# A minibinder on the helical face of a grape lipid-transfer protein

The surface covered by this binder was a mostly helical patch on non-specific lipid-transfer protein P3 from Vitis sp., where a stretch near the amino terminus lay beside one from the middle of the chain.

Target sequence: LSCGDVATQMASCINYLRGAGPLPAACCNGVKNLKNSATTTQDRRTACKCLISASKTISGVNFGLAAGLPAKCGVSIPYKISPSTNCDQVN

Starting minibinder, 87 residues: NEEEEDEEGGESDEDIEEPVRELRRAYRNGVRGFLRQVRRIMRRYPDKRRLRRILRRLARRFRNYPELHFVLNSNLYAVRMELAAEQ

Modelled complex:
């Protein structure tokens, strides 16, 4: 699992996370695919780091929307998408 | 009189115009096409320090396209982490 893979799955979410549009089905499919691809503890830590680092580079990201995104898509992940998340504590 | 001066120079700083053209062409197939081209570019440059500089400049060039900027910065972060792990 790489940050390129994470970016592929999450790219459709970006306008929603900026508050610029509705939550597309493609975004939720990407979240689900990312969870399903992250099968080891290291995969989940890597995905966590990629999401948080890349989201900090996107202008106008609403971290409240980011934190709620898995629940809105009906997907459970073991970490919060937030700049305060410690990805090294993800299991 | 190019506004890019003040960079420590090598011809590598001038090498992104072909990758930029390639990425623009690939983006005709949407973000997925763009992503495929980013992966091809990353394979072309096995020197990770050079690749980091190239990705940084590409990310800046596409900063006004949020989805593309995200893709480039995600890969830049991955290269930075590989370099940090090699210290």

All structures and effects on binding were computational predictions, and none was measured. Each mutant was made from the best design so far, called the reference, and compared with it. Changes were always in the binder, and the starting design served as the first reference.

## The binder's fourth helix

Swapping in Phe70→Asp and Tyr77→Phe gave a weaker predicted binder. One change replaced an aromatic ring with a charge, and the other removed a hydroxyl. Neither this mutant nor the starting design could be placed reliably on the target, so contacts offered no explanation.

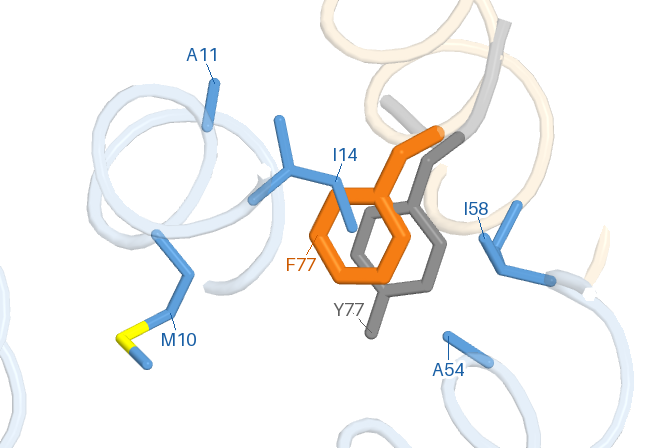
Tyr77→Phe, with the old binder laid onto the new pose, showing the old side chain in gray, the new in orange, and target residues including Met10, Ile14 and Ile58 in blue. Dashes in these pictures mark polar contacts in a single prediction; the description keeps to bonds found in a majority of the models.

All told, the mutant with Glu67→Met and Phe70→Asp was predicted to bind more weakly. It removed an acid at one position and added one a helical turn later. Its placement was also uncertain.

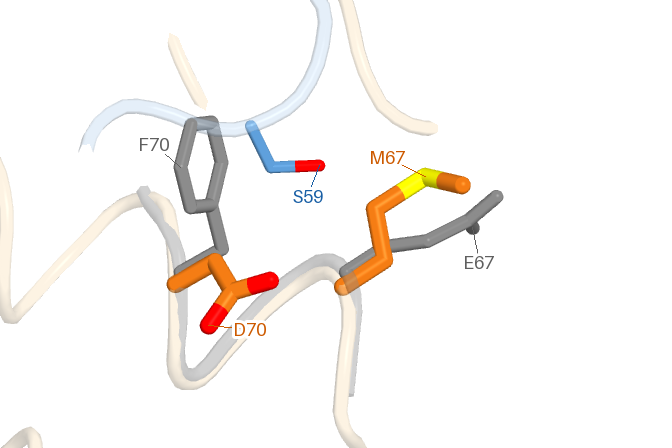
Glu67→Met and Phe70→Asp near target Ser59, with the old binder laid onto the new pose.

After Pro66→Ile and Phe70→Met, the modelled hold on the target was looser than the reference's. Both new side chains were hydrophobic, but exchanging two rings for open chains produced no well-defined binding mode.

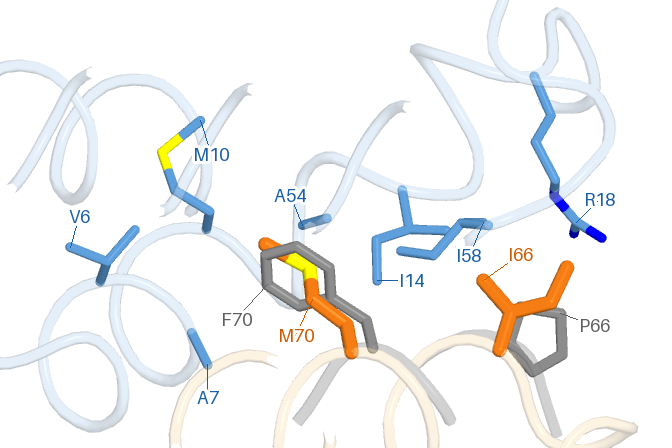
Pro66→Ile and Phe70→Met with target residues including Met10, Ile14, Arg18 and Ile58.

Phe70→Val with Tyr77→Asn was expected to leave the binder less able to bind. Two aromatics became smaller residues, perhaps offering less surface to bury, though no dependable geometry supported that inference.

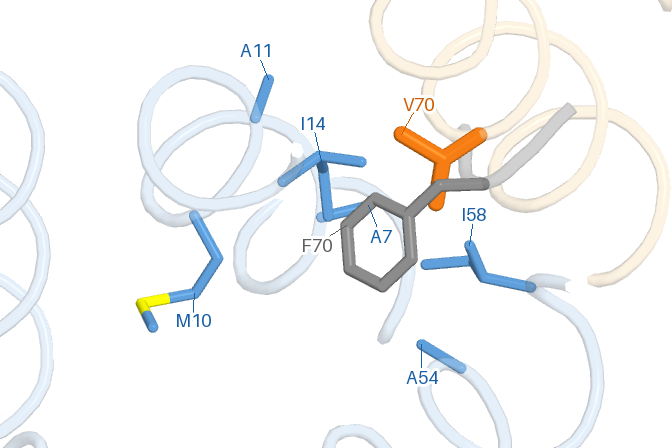
Phe70→Val with target residues including Ala7, Met10, Ile14 and Ala54.

Swapping in Ala78→Leu alone weakened predicted binding. The fourth helix gained hydrophobic bulk, but where the leucine sat relative to the target remained unresolved.

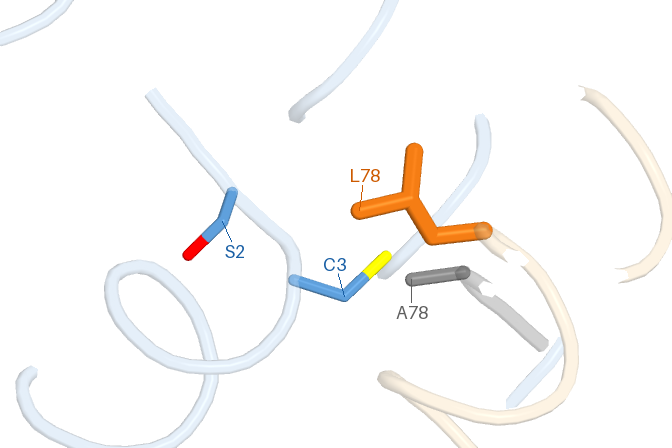
Ala78→Leu beside target Ser2 and Cys3.

Overall, the Phe70→Ile mutant was computed to bind more weakly. This single change kept the position hydrophobic, suggesting that the ring's size or shape mattered, although the complex was too uncertain to show how.

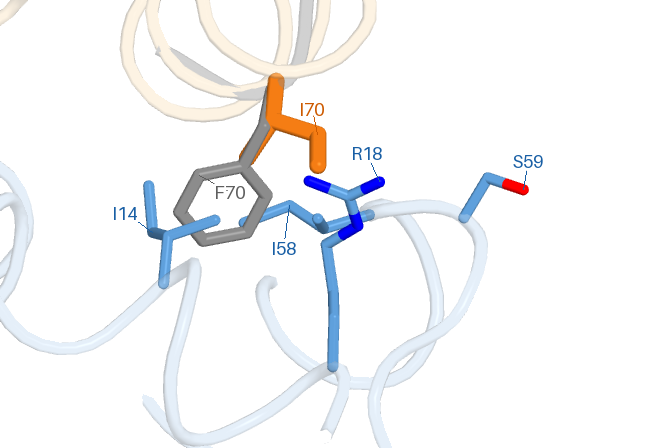
Phe70→Ile near target Ile14, Arg18, Ile58 and Ser59, with the old binder laid onto the new pose.

## The second helix alongside the fourth

After Arg39→Val in the second helix and Asn75→Asp in the fourth, the binder was predicted to hold on more loosely. Both changes made its net charge more negative, but neither could be tied to a trustworthy contact.

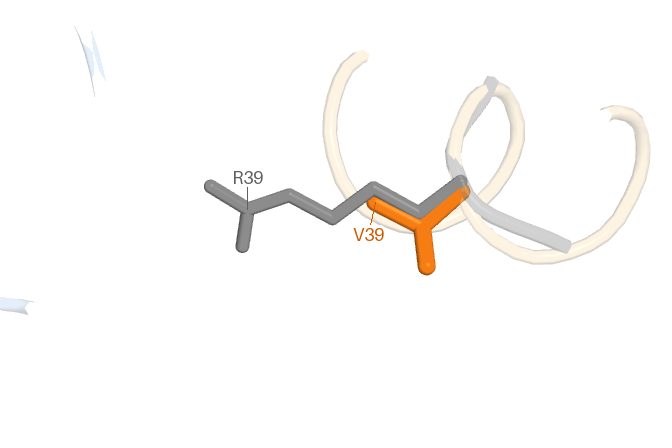
Arg39→Val, with the old binder laid onto the new pose and no target residue close enough to draw.

Arg32→Lys was expected to leave the binder about as able to bind as before. This second-helix change preserved a long, positively charged side chain, and the docking stayed ambiguous. The starting design remained the reference.

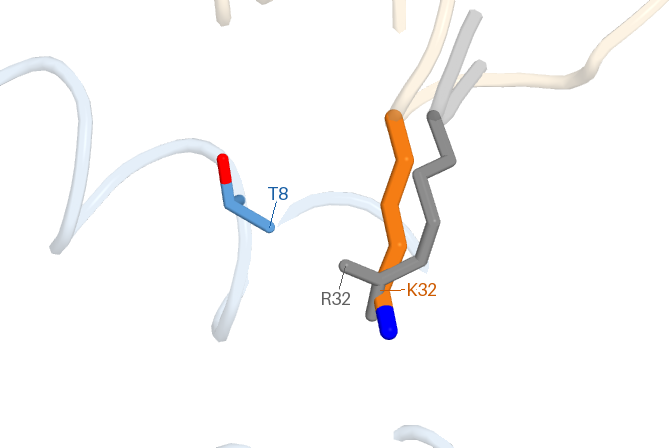
Arg32→Lys near target Thr8.

Swapping in Glu67→Lys and Asn73→Leu produced a weaker binder in the model. The pair reversed a charge and removed a polar amide on the fourth helix, again without a credible interface to interpret.

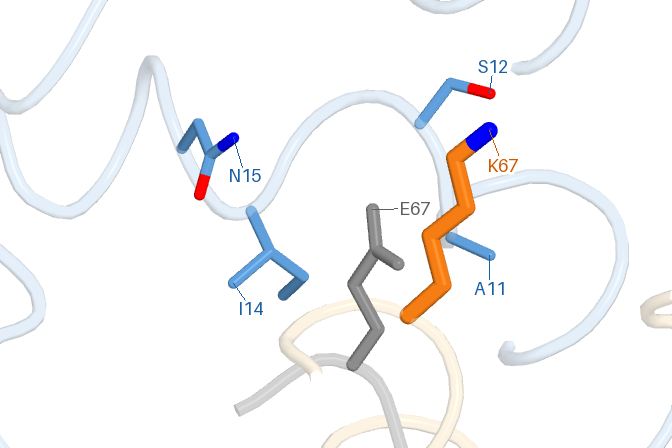
Glu67→Lys near target Ala11, Ser12, Ile14 and Asn15.

All told, the mutant with Val31→Glu and Glu67→Val was predicted to bind far more strongly, and it became the reference. The binder now had a well-defined position on the target. Its Glu31, in the second helix, lay against target Ala11 and Ser12 and hydrogen-bonded to the serine. Its Val67, in the fourth, rested on target Ala11 and Ile14.

Valine plausibly suited those nonpolar neighbours better than glutamate, whose charge is costly to remove from water. Because the changes came together, however, neither could take the credit alone.

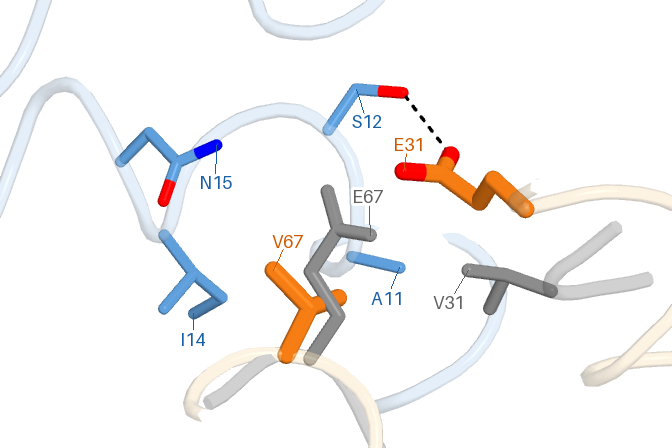
Val31→Glu and Glu67→Val with target Ala11, Ser12, Ile14 and Asn15.

## The patch between the target's helices and its margins

After Glu31→Gln and Asn75→Asp, the computed hold was far looser than the new reference's. Binder Glu31 had hydrogen-bonded to target Ser12, while binder Asn75 had only grazed target Gly4. The mutant lost its defined placement. Glutamine can still form hydrogen bonds, and the cost could have come from either change or both.

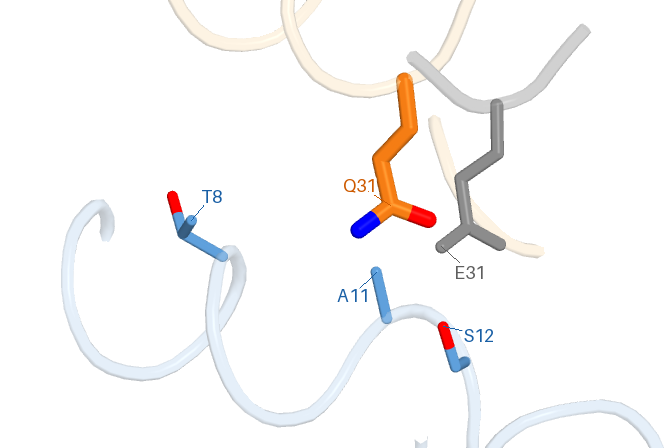
Glu31→Gln beside target Thr8, Ala11 and Ser12.

Phe70→Gln with Asn75→Gly was expected to leave the binder far less able to bind. Binder Phe70 had nestled among target Ala7, Met10, Ile14, Ala54 and Ile58, and no reliable arrangement survived. A polar amide probably suited that hydrophobic patch poorly, and glycine may also have destabilized the binder's helix.

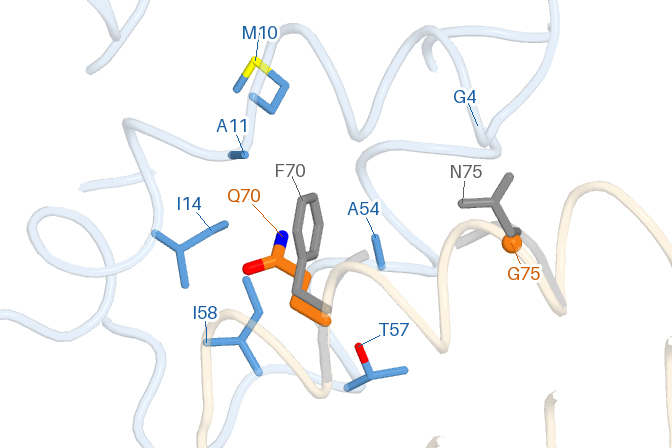
Phe70→Gln and Asn75→Gly laid onto the earlier design's pose, with target residues including Gly4, Met10, Ile14 and Ile58.

Swapping Phe70→Ile into this reference gave a far weaker predicted binder. The ring's broad contact with the target gave way to an uncertain placement. Isoleucine had now fared worse in both backgrounds, suggesting that a short, branched side chain could not span the patch as a flat ring did.

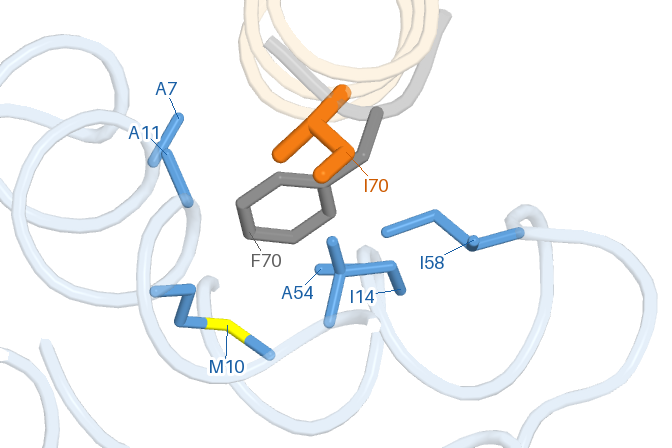
Phe70→Ile among target Ala7, Met10, Ala11, Ile14, Ala54 and Ile58.

Overall, the Asn75→Glu mutant was computed to bind far more weakly, and it could no longer be docked with confidence. The asparagine's faint contact with target Gly4 did not explain so large a loss. Negative charge may have been unwelcome here, consistent with both mutants carrying Asp75, although those included other changes.

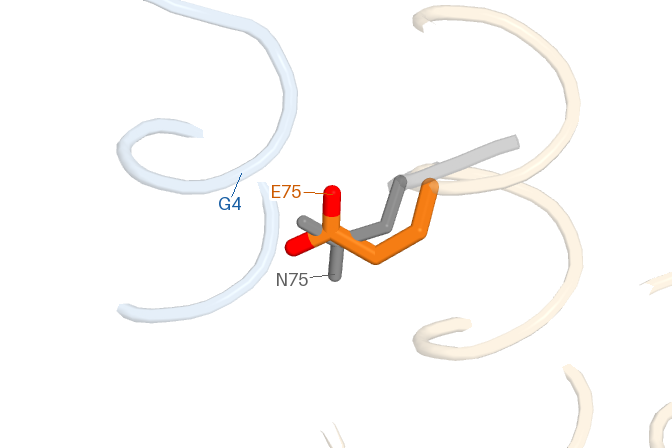
Asn75→Glu beside target Gly4.

After Val67→Tyr and Tyr77→Ile, the binder was predicted to hold on far more loosely. Its Val67 had fitted against target Ala11 and Ile14, and its Tyr77 against target Cys3 and Ser53. The mutant's orientation was unresolved. Crowding by the bulkier residue at 67 was one possible cause, but it could not be separated from the change at 77.

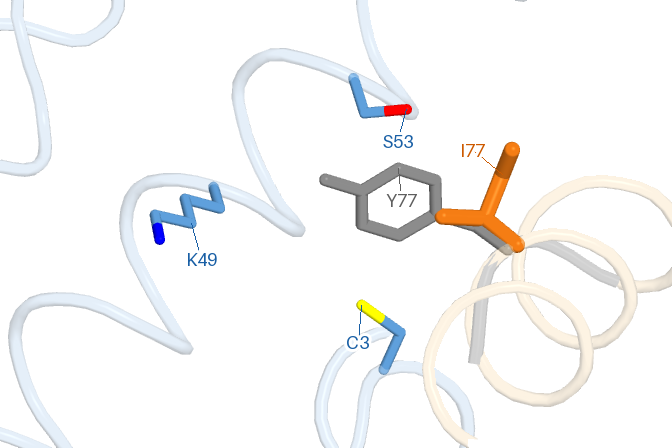
Tyr77→Ile laid onto the earlier design's pose, near target Cys3, Lys49 and Ser53.

Phe70→Tyr was expected to leave the binder better able to bind, and this change was carried forward. Tyrosine kept the ring's contacts with target Ala7, Met10, Ile14, Ala54 and Ile58, while binder Ser74 gained a contact with target Cys3. No hydrogen bond to the target appeared for the added hydroxyl, so the benefit may have come from a small adjustment in how the helix sat.

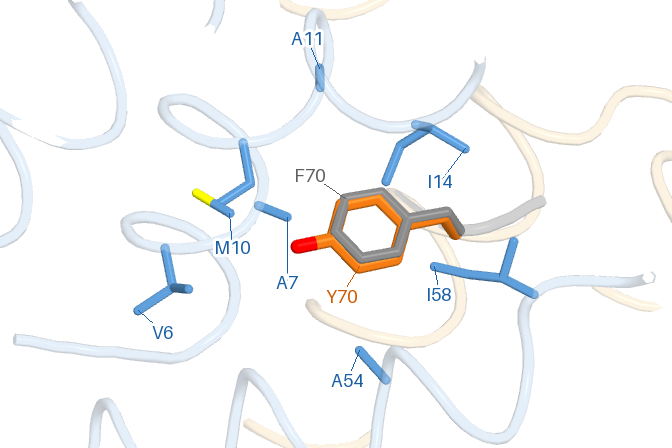
Phe70→Tyr among target residues including Ala7, Met10, Ile14, Ala54 and Ile58.

## The edges at target Ser12 and Cys3

Swapping in Glu31→His and Ser74→Thr made predicted binding far weaker. In the reference, Glu31 touched target Ala11 and hydrogen-bonded to both the backbone and side chain of target Ser12, whereas histidine merely brushed these residues. Binder Thr74 kept the serine's contact with target Cys3 and added target Ala7 and Ala54. Lost packing at 31 or crowding at 74 could have been responsible, and the additional contacts did not amount to a better interface.

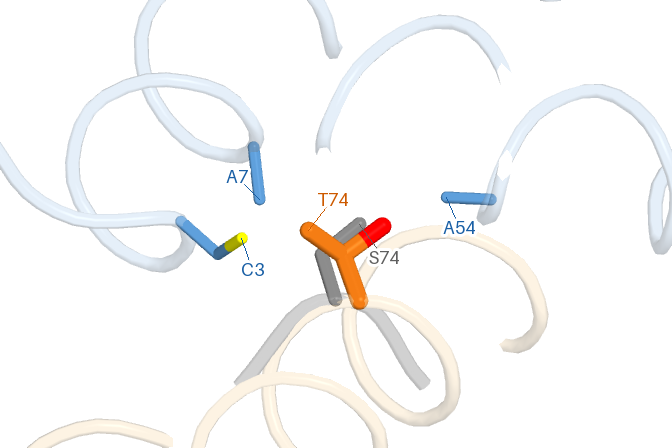
Ser74→Thr with target Cys3, Ala7 and Ala54.

All told, the mutant with Glu31→Leu and Tyr77→Glu was predicted to bind more strongly, and both changes were kept. Binder Leu31 retained contact with target Ala11 but gave up the hydrogen bonds to target Ser12. Binder Glu77 still met target Cys3 but no longer reached target Ser53. Meanwhile, target Ala11 gained a contact with binder Tyr70 and lost one with binder Leu35.

The hydrogen bonds were therefore dispensable in this setting. Better nonpolar packing around target Ala11 was a plausible reason for the gain, although neither change was tested alone.

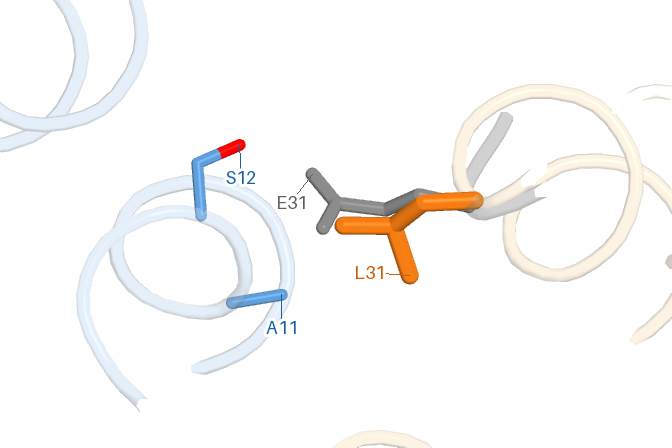
Glu31→Leu beside target Ala11 and Ser12.

## The interface as a whole

That mutant was the best design overall, with a confidently modelled interface and far better predicted binding than the start. It differed from the starting design by Val31→Leu, Glu67→Val, Phe70→Tyr and Tyr77→Glu.

Final sequence: NEEEEDEEGGESDEDIEEPVRELRRAYRNGLRGFLRQVRRIMRRYPDKRRLRRILRRLARRFRNYPVLHYVLNSNLEAVRMELAAEQ

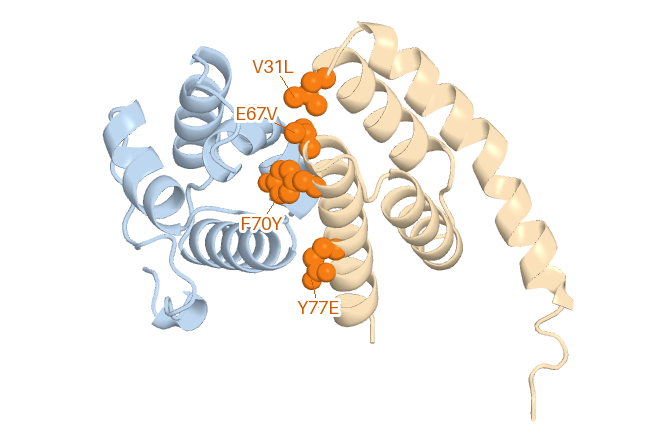
The whole final complex, with the target in pale blue, the binder in pale orange, and side chains that differ from the start as orange spheres.

The predictions favored an aromatic ring at binder position 70, tyrosine over phenylalanine, covering target Ala7, Met10, Ala11, Ile14, Ala54 and Ile58. With less certainty, since the evidence came from paired changes, they favored a compact hydrophobic residue at 67 against target Ala11 and Ile14, and a side chain at 31, such as leucine, that lay closely against target Ala11. At the margins, binder Pro66 met target Arg18, while binder Ser74 and Glu77 met target Cys3.

The predictions most clearly disfavored isoleucine at binder position 70 and glutamate at 75, where asparagine was best left in place. Paired changes also cautioned against other nonaromatic residues at 70, tyrosine at 67, and His31 together with Thr74. The preferred binder offered this target a broad central ring with closely fitted nonpolar side chains beside it.